# Fitting a nanobody to the helices of a WXG100 protein

A helical surface rich in charged and polar side chains is a demanding partner. Those groups are already well served by water, so a binder must replace the hydrogen bonds it displaces while finding enough nonpolar surface to pack against. This was the problem posed by a WXG100 family type VII secretion target from Aneurinibacillus. Nothing here was measured in the laboratory: all structures and binding effects are computational predictions.

Target sequence: MALKDSSIYREAAKKISQEADALQELLFSVKNIGEDHGQWDTGRSKKFRDQKVQLHSDITAKHHELKQYASELLRKAEQIDAENAAREKV

Starting nanobody (VHH): QVQLQESGGGLEQAGDSLRLSCAASGLRVGLYVMGWFRQAPGKEREFVAYIGSGDGSTYYTNSVKGRFTISRDNAKNTVYLQMNSLKPEDTAVYYCARGFTEEFFGRPANIDYWGQGTQVTVSS

Residues are numbered sequentially along each chain, without an antibody numbering scheme. The binder initially met the target through its CDR1 and CDR3 loops. A script chose the substitutions, and each trial was built on and compared with the best design so far, called the reference.

## Trial 1: Y32R and F100R

If Y32R and F100R were made together, the binder was predicted to bind far worse. In CDR1, Y32 had hydrogen-bonded to target D21 and packed on Q24, while F100 in CDR3 had rested against target S17, K67 and A70. The variant had no reliable pose. Replacing rings with flexible cations may have cost packing, but neither substitution could be blamed alone.

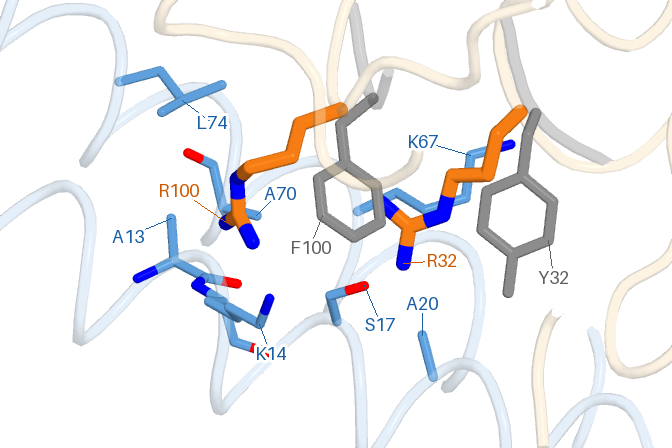
Y32R and F100R are overlaid on the earlier pose near target S17, K67 and A70, with old side chains gray, new ones orange and target residues blue. Throughout, dashed lines are the polar contacts of just the one model drawn; only those that persist from model to model count as bonds in the text.

## Trial 2: Y113R

The binder bearing Y113R performed like the reference in the prediction. Y113 in CDR3 had only grazed target S17 and D21. Arginine formed a salt bridge with D21, and binder V2 also gained contact there. Since binder R98 already paired with D21, another cation may have added little. The substitution was not kept.

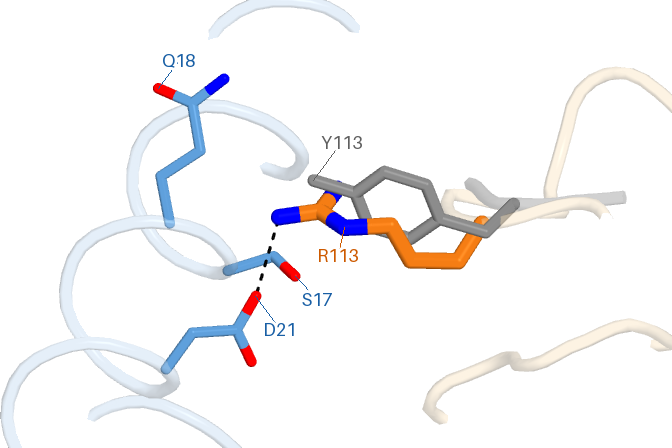
Y113R is shown beside target S17, Q18 and D21.

## Trial 3: L31A and F104I

When the L31A and F104I variant was assessed, its predicted binding was weaker. L31 in CDR1 had packed on target H63 and made a backbone hydrogen bond to K67; F104 in CDR3 had covered target L74, R75 and E78. No dependable pose emerged. Both side chains shrank, so lost packing was a plausible cause.

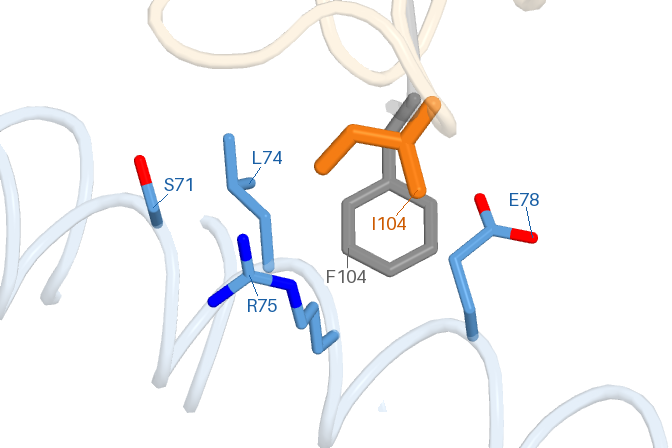
F104I is shown beside target S71, L74, R75 and E78.

## Trial 4: E103W

With E103W, the binder was expected to bind worse. E103 in CDR3 had formed a salt bridge with target R75, which a neutral indole cannot reproduce. The variant's placement was uncertain, so either the missing charge or the added bulk could have been responsible.

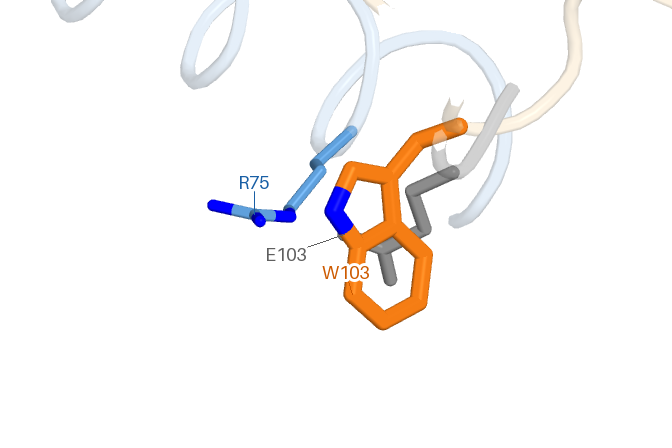
E103W is shown beside target R75.

## Trial 5: L27V

The binder bearing L27V roughly matched the reference in predicted binding. Leucine and valine both just brushed target Q24, suggesting that this CDR1 side chain contributed little. Binder Y32 lost its packing on Q24 without evident cost. L27 was retained.

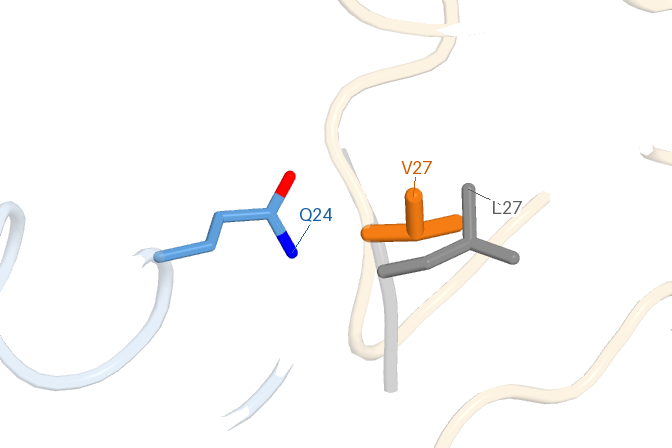
L27V is shown beside target Q24.

## Trial 6: A109L and Y113F

For the A109L and Y113F variant, computed binding was far weaker. In CDR3, A109 had packed on target R10, while Y113 lay at the fringe of S17 and D21. No trustworthy pose was obtained. Position 113 had tolerated arginine, hinting at crowding by leucine at 109, but the paired substitutions left this unproven.

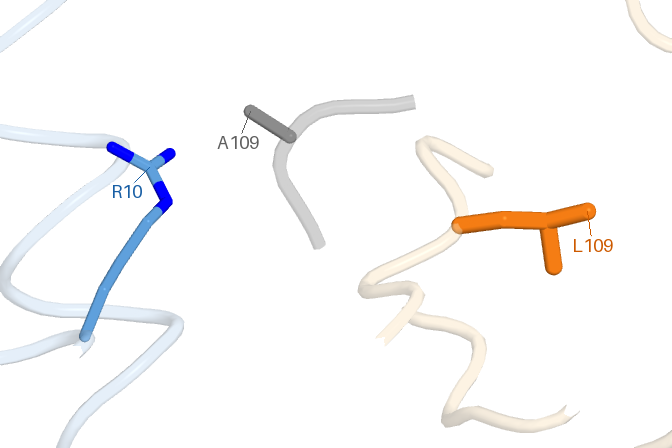
A109L is overlaid on the earlier pose beside target R10.

## Trial 7: E103I

If E103I was made, the binder was predicted to bind worse, and its pose was unresolved. Like tryptophan, isoleucine could not form the salt bridge with target R75. A loss with nonpolar residues of such different sizes suggested that the glutamate's charge or polarity mattered in this reference.

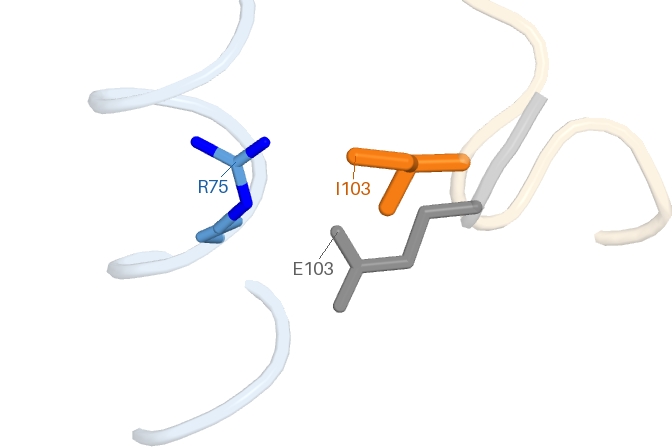
E103I is shown beside target R75.

## Trial 8: F104W

The binder bearing F104W was predicted to underperform the reference. Tryptophan kept the aromatic character of the ring that had packed on target L74, R75 and E78, yet gave no convincing pose. Its larger fused rings may have fitted this patch poorly.

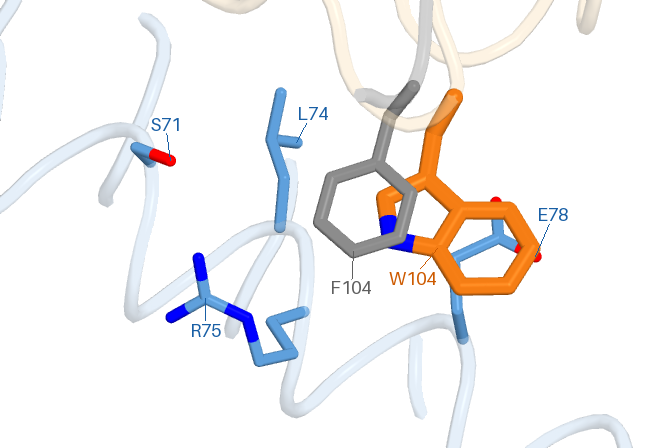
F104W is shown beside target S71, L74, R75 and E78.

## Trial 9: L31W and F100H

Assessed against the target, the L31W and F100H variant was predicted to bind more strongly, and it became the reference. The pose shifted. Where L31 had met target H63 and K67, W31 packed on Q24 and F28. Where F100 had packed on target S17, K67 and A70, H100 lay against S17, A20 and D21, hydrogen-bonding to D21 and the S17 backbone.

Binder T101 and E103 also gained contacts around target K67 and S71, while binder R28, Y32 and F104 lost some packing. A broad indole plausibly suited F28, and a polar ring its polar surroundings, but this trial could not divide the credit.

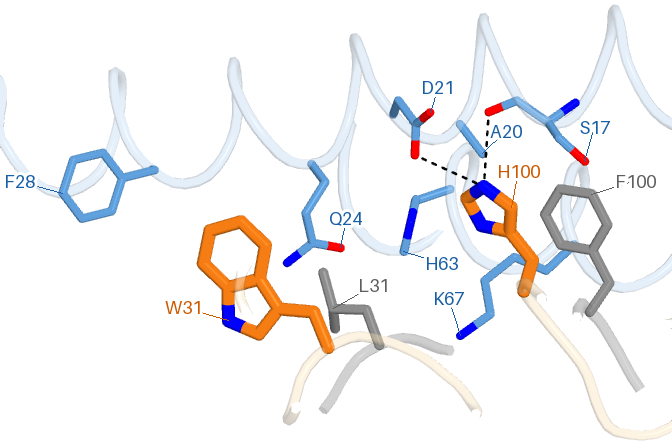
L31W and F100H are shown with target S17, D21, Q24, F28, H63 and K67.

## Trial 10: D112W

With D112W added, the binder was expected to bind better, and this substitution was carried forward. D112 in CDR3 had by now made only marginal contact with target K14 and S17. Tryptophan packed on A13, K14, S17 and L74, probably covering nonpolar surface that the short aspartate could not reach. Binder H100 left S17 and A20 and gained a backbone hydrogen bond to target K67, while binder R28 regained target F28. The gain came despite binder R98 approaching the like charge of K67.

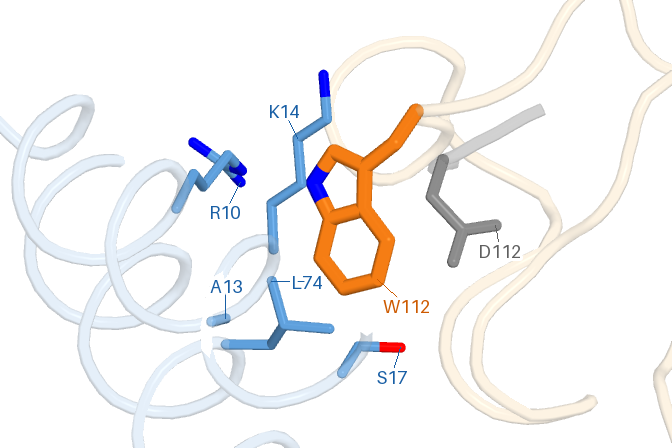
D112W is shown beside target R10, A13, K14, S17 and L74.

## Trial 11: F104Y

The binder bearing F104Y outperformed the reference in the prediction and replaced it. F104 had packed on target S71, L74 and R75. Tyrosine packed on S71, L74 and E78 and hydrogen-bonded to the S71 backbone, so its hydroxyl probably anchored a ring that already fitted. Binder W112 gained hydrogen bonds to target K14 and S17, and H100 gained packing on A70. The salt bridge between binder E103 and target R75 disappeared, suggesting that it was dispensable in this arrangement.

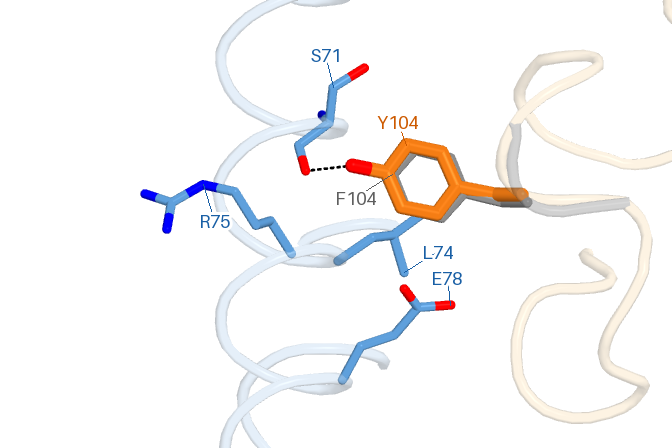
F104Y is shown beside target S71, L74, R75 and E78.

## Trial 12: N110W

When the N110W variant was assessed, its predicted binding was far weaker, with no reliable pose. N110 in CDR3 had hydrogen-bonded to target R10 and E78. A small amide can both accept and donate hydrogen bonds, which suits these oppositely charged partners. An indole cannot play that dual role and may also have been too large.

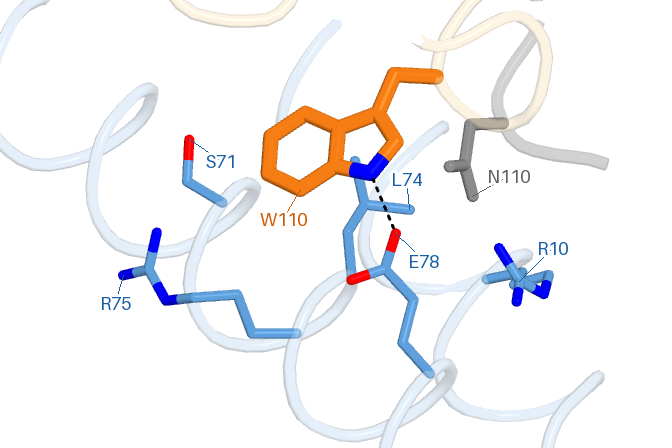
N110W is shown beside target R10, L74 and E78.

## Trial 13: Y104A

If Y104A was made, the binder was predicted to bind worse. Alanine scarcely reached target L74, giving up the tyrosine's packing on S71, L74 and E78 and its hydrogen bond to the S71 backbone. Together with the earlier variants, this suggested that the patch suited a single aromatic ring.

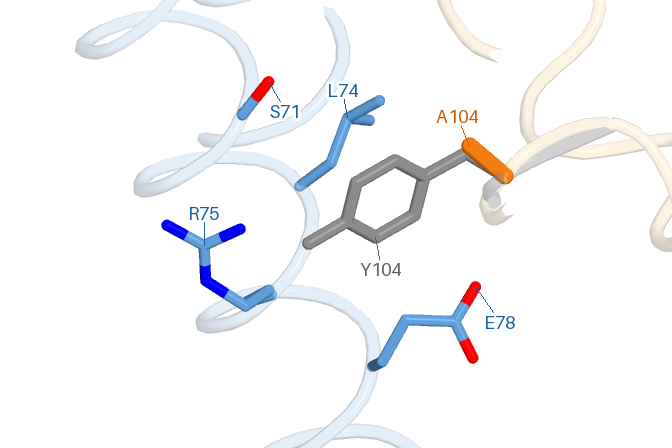
Y104A is shown beside target S71, L74, R75 and E78.

## Trial 14: H100F

The binder bearing H100F, which restored the starting residue, fell far below the reference in predicted binding. H100 had by now packed on target K67, A70, S71 and L74, with hydrogen bonds to K67 and S71. Phenylalanine packed on S17, A20, L66, K67 and A70 without those bonds, and binder Y104 lost its hold on S71. Nonpolar contact apparently could not replace the histidine's polar network.

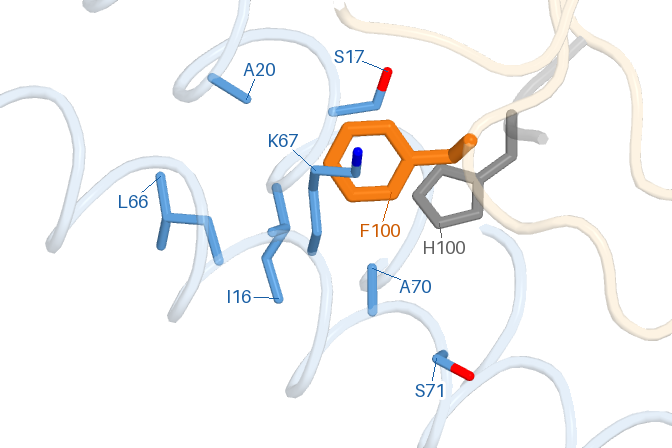
H100F is shown among target S17, A20, L66, K67, A70 and S71.

## Trial 15: Y32L

For the Y32L variant, computed binding was far weaker. Y32 had packed on and hydrogen-bonded to target D21, whereas leucine, shorter and without a hydroxyl, only skimmed D21 and Q24. Binder H100 gained contact with target S17, and Y104 lost S71 while gaining R75. The tyrosine may therefore have helped to position CDR3 as well.

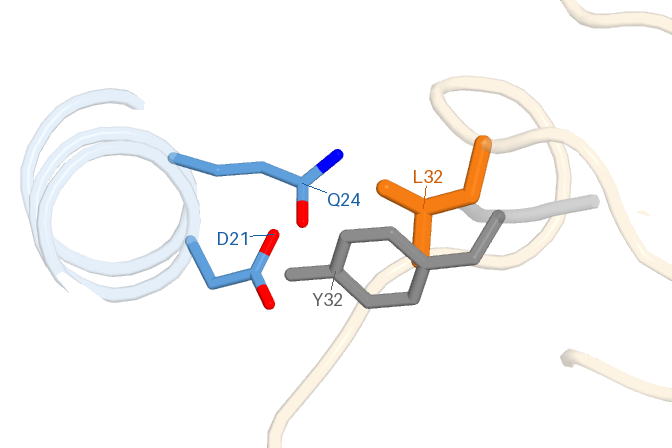
Y32L is shown beside target D21 and Q24.

## Trial 16: R28I and W112E

With R28I and W112E together, the binder was expected to bind far worse and could not be placed reliably. R28 in CDR1 had paired with target E25 and packed on F28, while W112 had covered target A13, K14, S17 and L74. Isoleucine removed the charge, and glutamate restored an acid where tryptophan had improved on aspartate. Either could have contributed.

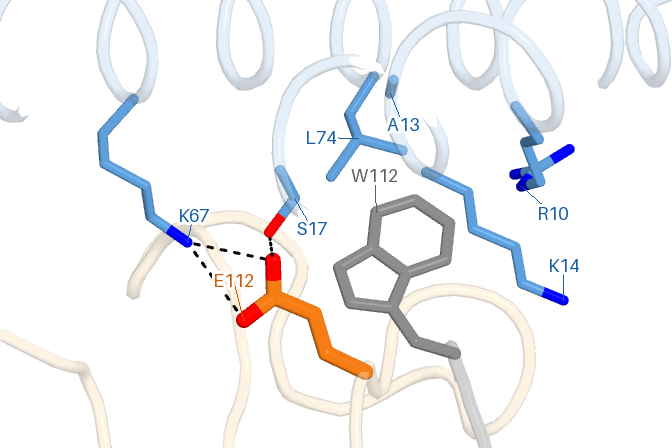
W112E is shown beside target R10, A13, K14, S17 and L74.

## Trial 17: R107K

The binder bearing R107K was predicted to perform about as well as the reference. R107 in CDR3 had formed a salt bridge with target D81 while lying near the like charge of R10. Lysine paired with E78 instead, suggesting that either cation could serve this acidic patch. R107 was retained.

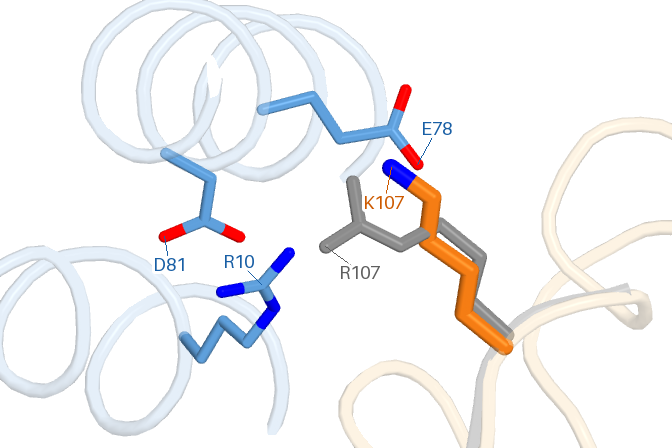
R107K is shown beside target R10, E78 and D81.

## Trial 18: H100Y

When the H100Y variant was assessed, its predicted binding was far weaker. Tyrosine lost the histidine's hydrogen bonds to target K67 and S71, instead bonding to the S17 backbone and packing on S17, K67 and A70. The pose shifted: binder W31 left target E25 and F28 for L27 and H63, and binder R28 lost its salt bridge to E25. A hydroxyl on a larger ring seemed unable to reproduce the imidazole's geometry.

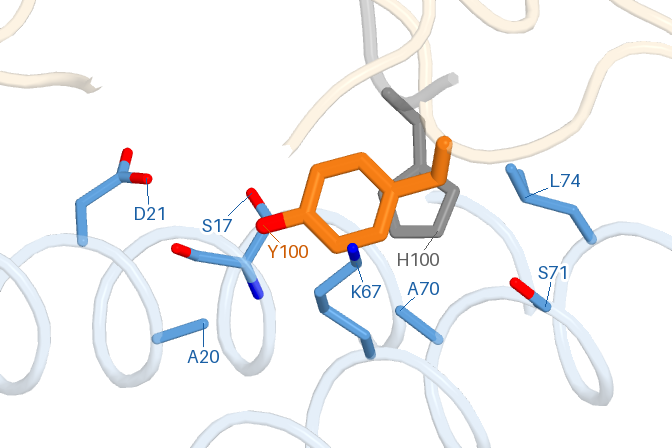
H100Y is shown among target S17, K67, A70, S71 and L74.

## The resulting design

The best design was the reference from trial 11, carrying L31W, F100H, F104Y and D112W. It was predicted to bind far better than the starting nanobody, with a confidently modelled interface.

Final sequence: QVQLQESGGGLEQAGDSLRLSCAASGLRVGWYVMGWFRQAPGKEREFVAYIGSGDGSTYYTNSVKGRFTISRDNAKNTVYLQMNSLKPEDTAVYYCARGHTEEYFGRPANIWYWGQGTQVTVSS

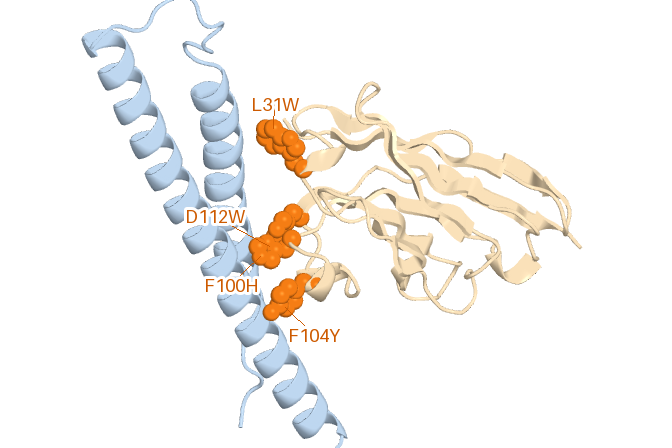
The final complex is shown with the target pale blue, the binder pale orange and the side chains that differ from the start as orange spheres.

## What this target wants from a binder

The predictions favored rings that combine packing with well-placed hydrogen bonds. In CDR3, these were histidine at 100 against target K67 and S71, tyrosine at 104 against S71, L74 and E78, and tryptophan at 112 over A13, K14, S17 and L74. In CDR1, they were Y32 at target D21 and, though never tested alone, W31 against Q24 and F28.

Around these, the predictions favored the small amide of binder N110 between target R10 and E78, and accepted either arginine or lysine at 107. Binder R28 and R98 paired with target E25 and D21, although their individual contributions were not isolated.

The substitutions to avoid, by prediction, were phenylalanine or tyrosine at 100, leucine at 32, alanine or tryptophan at 104, tryptophan at 110 and, at least in the starting pose, nonpolar residues at 103. Neither extra bulk nor an extra salt bridge ensured a predicted gain: each side chain had to match the shape and hydrogen-bonding partners of its own patch.